# Reading substitutions in a nanobody against a DUF4258 protein

The target is a bacterial DUF4258 domain-containing protein.

Target sequence: MKWAVIFHPHAQMRMRERGAEEDEVRATIEQGEQFPATYGRTGFRRNFSFGRHRRGSFYETKQVEAYAEPQGEDWLVVTVVTRFF

Starting nanobody, numbered sequentially rather than by an antibody scheme: QVQLQESGGGLVQAGGSLRLSCAASGNISNFIFMGWYRQAPGKEREFVASITKGGGTEYADSVKGRFTISRDNAKNTVYLQMNSLKPEDTAVYYCAVFLRIEGRRGELKQYWGQGTQVTVSS

Here is the predicted structure of the unmutated complex.
Amino acid sequence: MKWAVIFHPHAQMRMRERGAEEDEVRATIEQGEQFPATYGRTGFRRNFSFGRHRRGSFYETKQVEAYAEPQGEDWLVVTVVTRFF
Amino acid sequence: QVQLQESGGGLVQAGGSLRLSCAASGNISNFIFMGWYRQAPGKEREFVASITKGGGTEYADSVKGRFTISRDNAKNTVYLQMNSLKPEDTAVYYCAVFLRIEGRRGELKQYWGQGTQVTVSS
Repeated sequence: MKWAVIFHPHAQMRMRERGAEEDEVRATIEQGEQFPATYGRTGFRRNFSFGRHRRGSFYETKQVEAYAEPQGEDWLVVTVVTRFF
Repeated sequence: QVQLQESGGGLVQAGGSLRLSCAASGNISNFIFMGWYRQAPGKEREFVASITKGGGTEYADSVKGRFTISRDNAKNTVYLQMNSLKPEDTAVYYCAVFLRIEGRRGELKQYWGQGTQVTVSS
């Protein structure tokens, strides 16, 4: 079974603000760790090699968390959080 | 074909309240979410609030705790209750419906209303 990923425009704004790419969010949902989140949502988490500077600081790893709501057999991504370390 | 009609805008003093309504006509049985956006002069249109078919809500940080979105399940109508209004809430408020495009994964069809003016005076 293959679930499509749909992005809420608010999630797209969060991705721009927080430095997450659509391909990274899709990979996080498809290949990442799944966990229950508040309000009946599902969380997905995955680390990515980064090894670059962001806003003047160097980071080895980017972690992407996506929070999604099921819509039939699709995931509606409602927000995204990133961490750099 | 989907048409959206906003109502409830107007002039209100800071600290006051308004309730916006948006009635949808046409077939929106495949909608993913409905919501509200706003645009102040010289600014880009920004997200305000949304509600999914299942009742899940999202809010912009700037309105969280002051605005509440709700939907009448028996009618294709969405509401935005706006409390504790501030001059920076002044904008044209647009209702939107986002629908799945069959066969085009990850893409949404958008329908927009003509907008209703909200003016908050200090």

Every structure and effect on binding below is a computational prediction, not a measurement.

## 1. F33D

The binder's Phe33, in CDR1, rests against target His8 and Pro9. What happens with aspartate there?

Prediction: F33D scores below the starting design, which remains the incumbent. No reliable pose emerges, perhaps because a small charged group is a poor cover for these two rings.

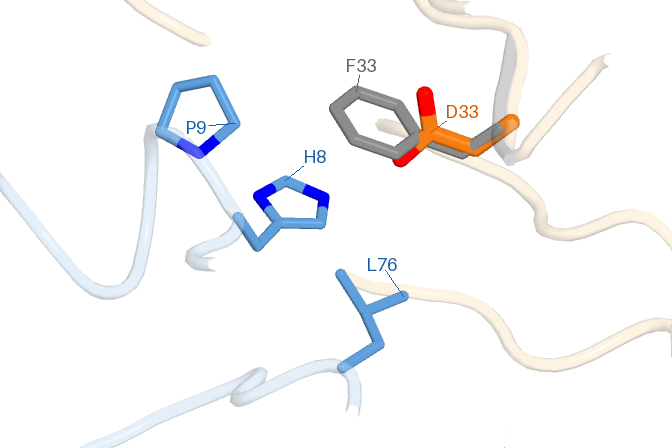
F33D is laid onto the earlier design's pose, with the old side chain gray, the new one orange, and target His8, Pro9 and Leu76 blue. The close-ups each come from a single predicted structure, whose polar contacts are dashed; some don't hold up in repeat predictions, and the text doesn't count them.

## 2. K53R

Lys53 in CDR2 has no consistent partner on the target. Does arginine make a difference?

Prediction: The variant scores level with the incumbent and is not kept. Arg53 hydrogen-bonds to target Gln71, but that bond may only replace one with water.

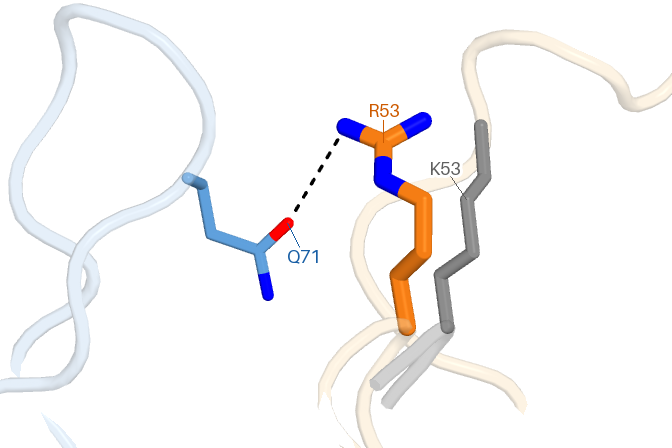
K53R is shown beside target Gln71.

## 3. E58L

Glu58 in CDR2 forms a salt bridge with target Arg41. How does uncharged leucine fare?

Prediction: E58L is expected to help, and this variant becomes the incumbent. Leu58 lies against target His8 and His10, suggesting that covering their rings is worth more than the salt bridge.

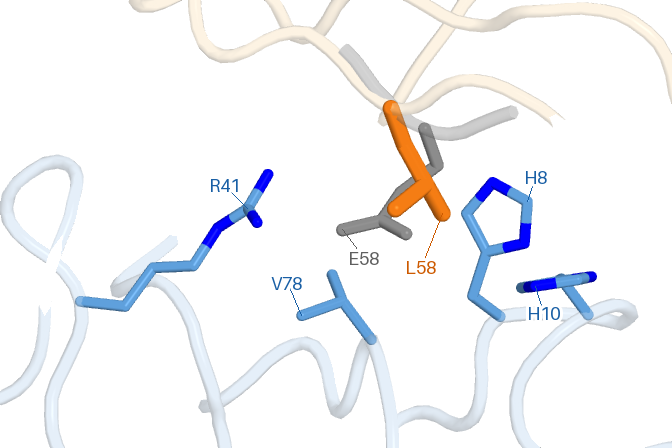
E58L appears with target His8, His10, Arg41 and Val78.

## 4. F98L

Phe98 in CDR3 sits against target Pro9. Can leucine do the same job?

Prediction: The substitution is expected to hurt. Leu98 makes no lasting contact, and binder Arg100 loses its hydrogen bond to the target's Gln71 backbone. Leucine probably lacks the reach and flat face that suit phenylalanine to proline.

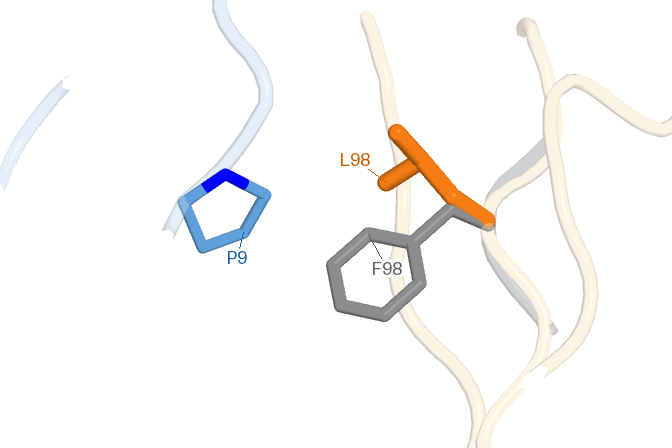
F98L is drawn with target Pro9.

## 5. G56D/G106F

Gly56 in CDR2 grazes target Glu69, while Gly106 in CDR3 brushes target Ala4, Val5 and Ile6. What if both gain side chains, aspartate and phenylalanine respectively?

Prediction: The pair scores far below the incumbent and yields no dependable pose. Aspartate might repel Glu69, or phenylalanine might crowd the target strand, but this variant cannot separate the two.

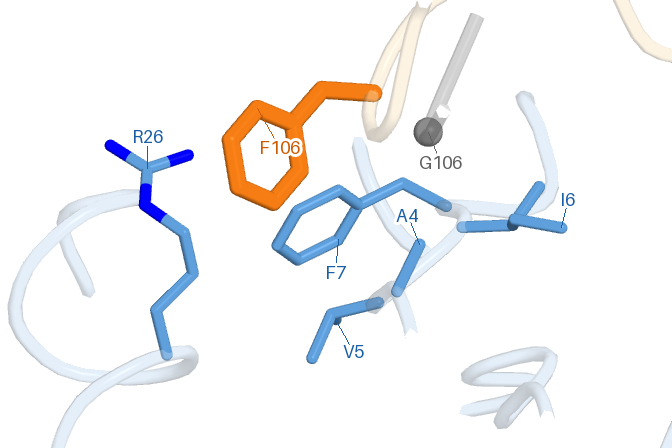
G106F is shown with target Ala4, Val5, Ile6, Phe7 and Arg26.

## 6. R105Y

Arg105 in CDR3 touches target Ala4 and hydrogen-bonds to the target's Lys2 backbone. What does tyrosine change?

Prediction: Little difference is expected, so arginine stays. Tyr105 contacts target Ala4 and Arg26, hydrogen-bonding to Arg26 and the Val5 backbone. Binder Arg100 loses its bond to the target's Gln71 backbone, so gains and losses may cancel.

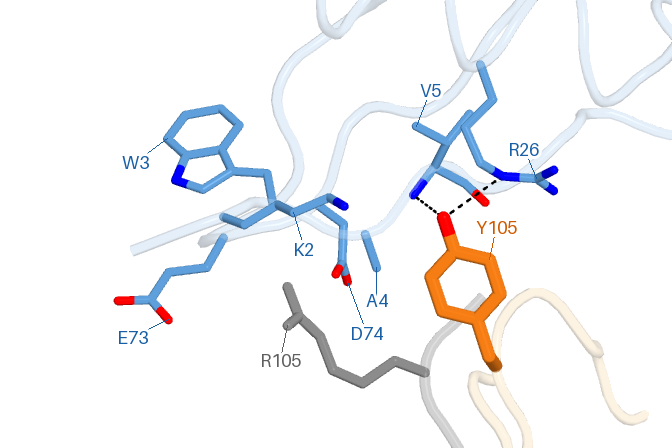
R105Y appears among target residues including Lys2, Ala4, Val5 and Arg26.

## 7. R100L

Arg100 in CDR3 hydrogen-bonds to the target's Gln71 backbone and forms a salt bridge with target Asp74. How does leucine compare?

Prediction: The two score about alike, and the incumbent stands. Leu100 settles against target Ile6, where nonpolar contact plausibly offsets the lost polar bonds.

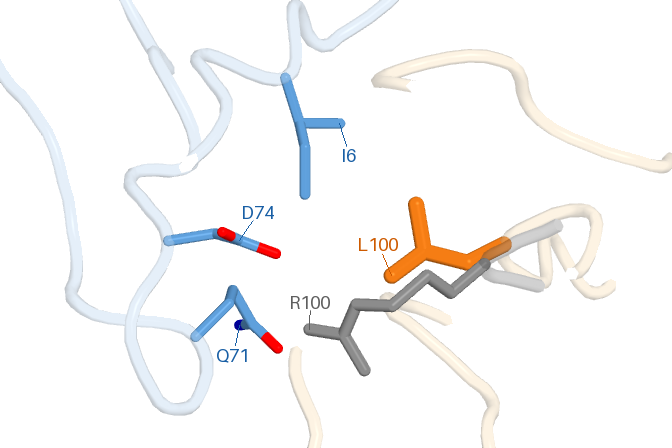
R100L is drawn with target Ile6, Gln71 and Asp74.

## 8. F33Y

Binder Phe33 covers target His8 and Pro9. What follows when tyrosine adds a hydroxyl to its ring?

Prediction: F33Y is expected to hurt. Tyr33 keeps both partners and also reaches target Leu76, so the contacts alone do not explain the result. Burying the hydroxyl without a hydrogen-bond partner is one possible cost.

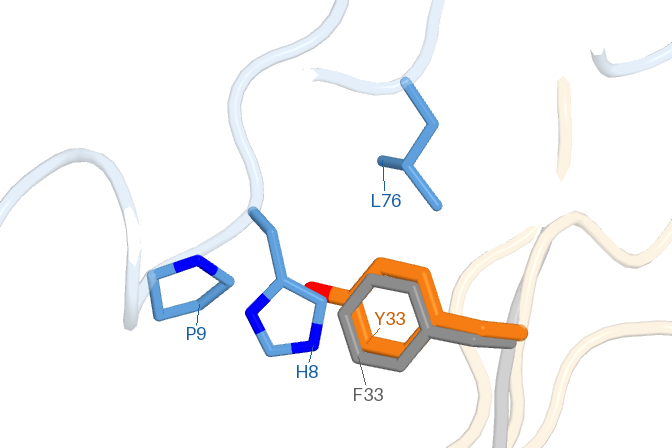
F33Y is shown with target His8, Pro9 and Leu76.

## 9. I32V/F33V

In CDR1, Ile32 touches target Gln71 and Leu76, and Phe33 touches target His8 and Pro9. What if both shrink to valine?

Prediction: The variant roughly ties the incumbent and is set aside. Val32 adds target Ile6 and a backbone hydrogen bond to Gln71, while Val33 keeps only His8. Binder Thr52 gains contact with Leu76, but binder Asp61 loses its salt bridge to target Arg14. The rearranged contacts may compensate for the missing ring.

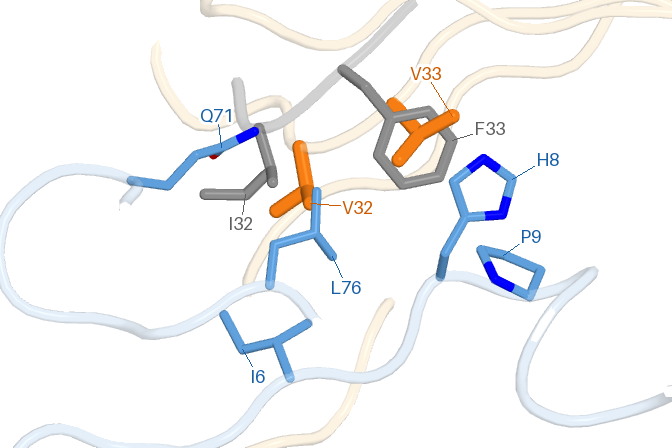
I32V/F33V appears with target Ile6, His8, Pro9, Gln71 and Leu76.

## 10. I32V

Binder Ile32 leans on target Gln71 and Leu76. What does valine do there on its own?

Prediction: No real change is expected, and Ile32 stays. Val32 reaches the same partners, so isoleucine's extra carbon seems dispensable.

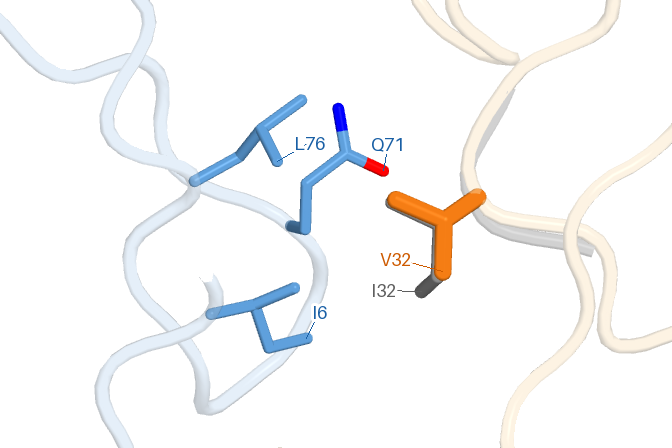
I32V is drawn with target Ile6, Gln71 and Leu76.

## 11. I32L

Leucine has the same atoms as binder Ile32, differently branched. Does that matter against target Gln71 and Leu76?

Prediction: I32L scores on a par with the incumbent and is not adopted. Leu32 keeps Gln71 and trades Leu76 for target Ile6. This patch apparently accepts several aliphatic shapes.

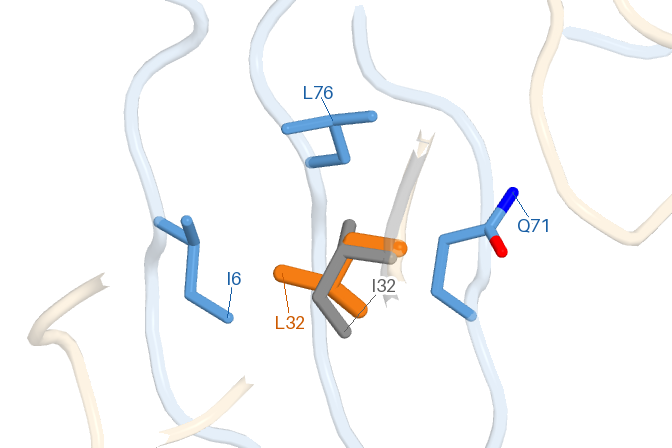
I32L is shown with target Ile6, Gln71 and Leu76.

## 12. G56I

Binder Gly56 only just reaches target Glu69. How does isoleucine fare in its place?

Prediction: This variant scores below the incumbent. Ile56 presses against Glu69, possibly shielding its charge from water without offering a polar partner. The loop may also need glycine's backbone freedom.

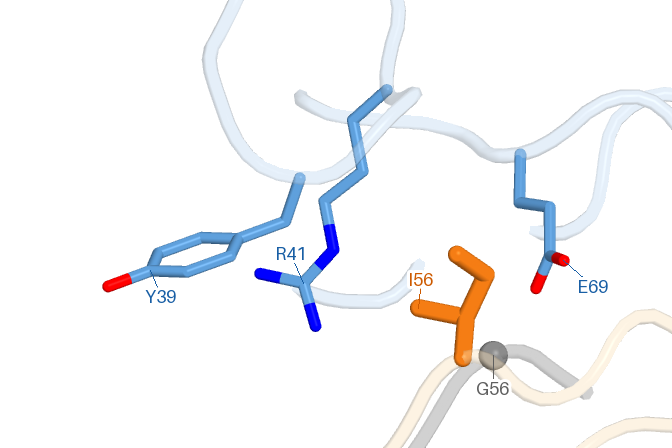
G56I appears with target Tyr39, Arg41 and Glu69.

## 13. S50T

Ser50 in CDR2 hydrogen-bonds to target His8. What is the effect of threonine, which carries an extra methyl group?

Prediction: The swap is expected to hurt. Thr50 keeps the bond and adds packing with His8, so no lost contact accounts for it. The site may be too tight for a branched side chain.

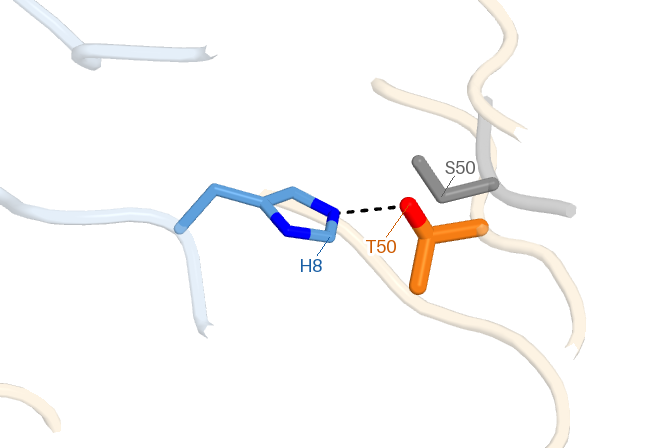
S50T is drawn beside target His8.

## 14. R105Q

Binder Arg105 contacts target Ala4 and the target's Lys2 backbone. What happens with neutral glutamine?

Prediction: The variant comes out about even, leaving the incumbent in place. Gln105 finds no stable partner, which suggests that arginine's contacts contribute little in this design.

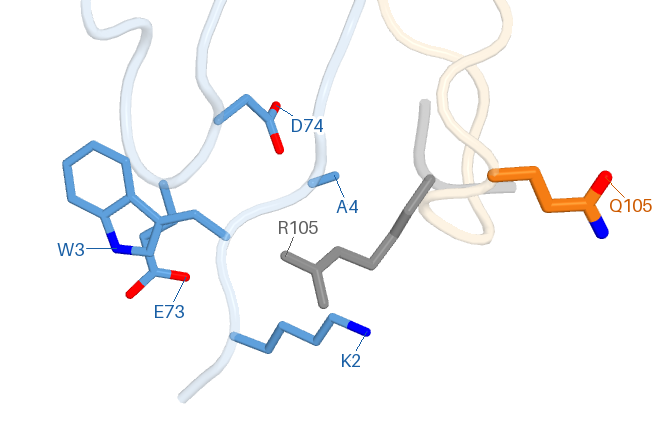
R105Q is shown with target Lys2, Trp3, Ala4, Glu73 and Asp74.

## 15. L108A

Leu108 in CDR3 lies against target Ile6. What comes of trimming it to alanine?

Prediction: L108A scores above the incumbent and is carried forward with E58L. Ala108 hardly reaches Ile6, but binder Phe98 now does, and binder Arg105 hydrogen-bonds to the target's Glu73 backbone. Binder Leu58 and Asp61 lose target His10 and Arg14, respectively. Removing bulk may let CDR3 settle more favorably.

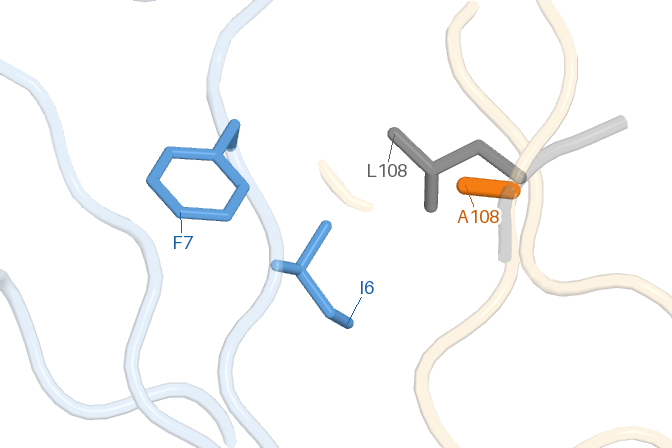
L108A appears with target Ile6 and Phe7.

## 16. R105T

In the new incumbent, binder Arg105 bonds to the target's Glu73 backbone and forms a salt bridge with target Asp74. How does threonine compare?

Prediction: R105T is expected to hurt greatly. Thr105 touches only target Ala4, although binder Leu58 and Asp61 regain target His10 and Arg14. Tyrosine and glutamine were tolerated before L108A, so arginine may matter more once it engages the acidic loop. Threonine's branching could also strain CDR3.

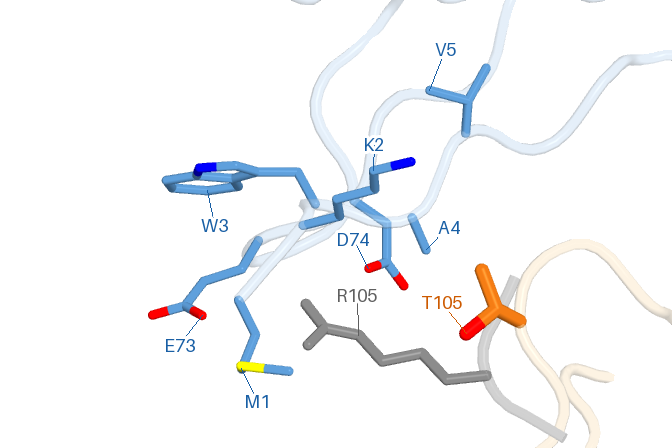
R105T is drawn among target residues including Lys2, Ala4, Glu73 and Asp74.

## 17. S50D

Binder Ser50 offers its hydroxyl to target His8. Can aspartate serve as the histidine's partner?

Prediction: S50D scores far below the incumbent, and the binder cannot be placed with confidence. A larger, charged group probably fits poorly in a confined site, consistent with the threonine result.

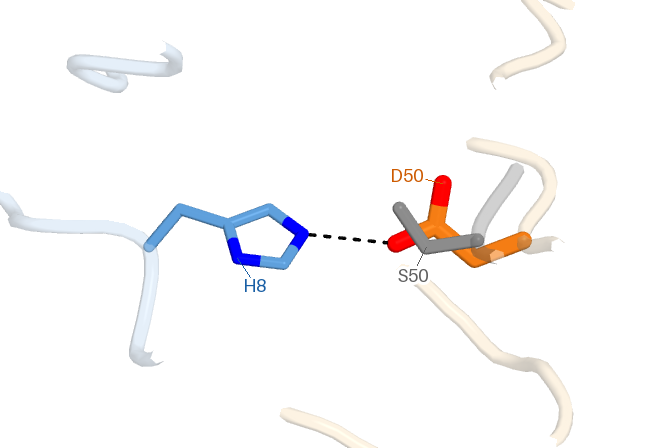
S50D is shown beside target His8.

## 18. F31L/Q110N

Phe31 in CDR1 has no persistent target contact, and Gln110 in CDR3 skims target Pro9. What if they become leucine and asparagine?

Prediction: Together they are expected to help, and both are kept. Leu31 still lacks a regular partner and Asn110 still skims Pro9, but binder Arg105 regains target Ala4 and its bond to the target's Lys2 backbone. The benefit may be indirect, through loop shape, and cannot be assigned to either substitution.

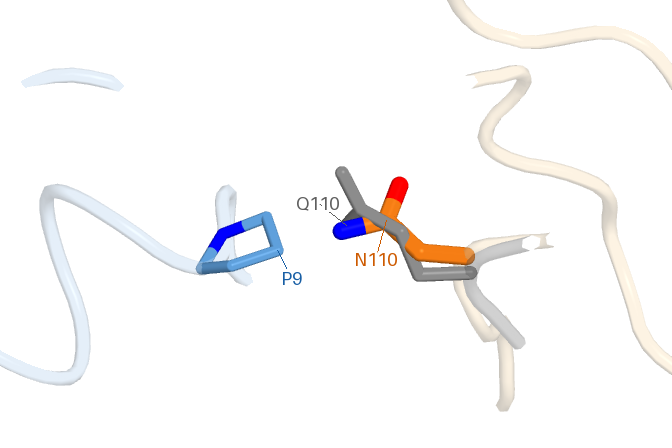
Q110N appears with target Pro9.

## What the predictions favor

The best design is F31L/E58L/L108A/Q110N. It scores far above the start, and its interface is predicted with confidence.

Final sequence: QVQLQESGGGLVQAGGSLRLSCAASGNISNLIFMGWYRQAPGKEREFVASITKGGGTLYADSVKGRFTISRDNAKNTVYLQMNSLKPEDTAVYYCAVFLRIEGRRGEAKNYWGQGTQVTVSS

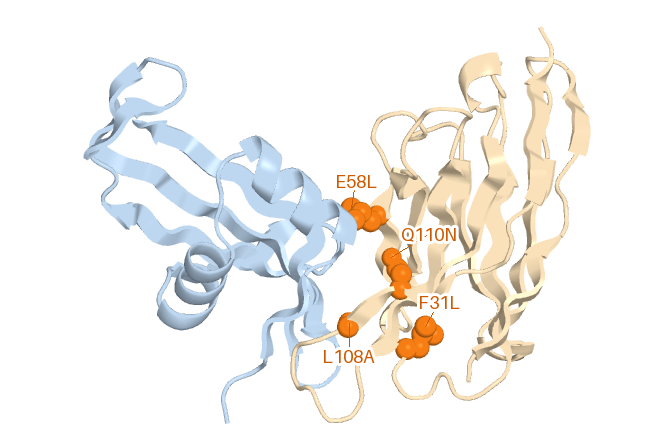
The final complex shows the target in pale blue and the binder in pale orange, with side chains that differ from the start as orange spheres.

The predictions favor nonpolar cover over target His8, Pro9 and His10, supplied by binder Phe33, Phe47, Leu58 and Phe98, with a small serine at binder position 50 bonding to His8. Around target Ile6 and Leu76, they accept isoleucine, valine or leucine at binder position 32 and prefer alanine to leucine at 108.

Polar contacts complete the modelled interface. Binder Arg100 and Arg105 pair with target Asp74, though leucine was tolerated at 100 and the value of Arg105 seems to depend on its surroundings. Binder Thr52, the Thr57 backbone and Asp61 meet target Glu69, Arg41 and Arg14, respectively; like binder Phe47, these three positions were not varied.

On the binder, the predictions argue against aspartate or tyrosine at 33, threonine or aspartate at 50, bulk at 56, leucine at 98, threonine at 105 and the G56D/G106F pair. They also show that an added contact does not by itself make a better design.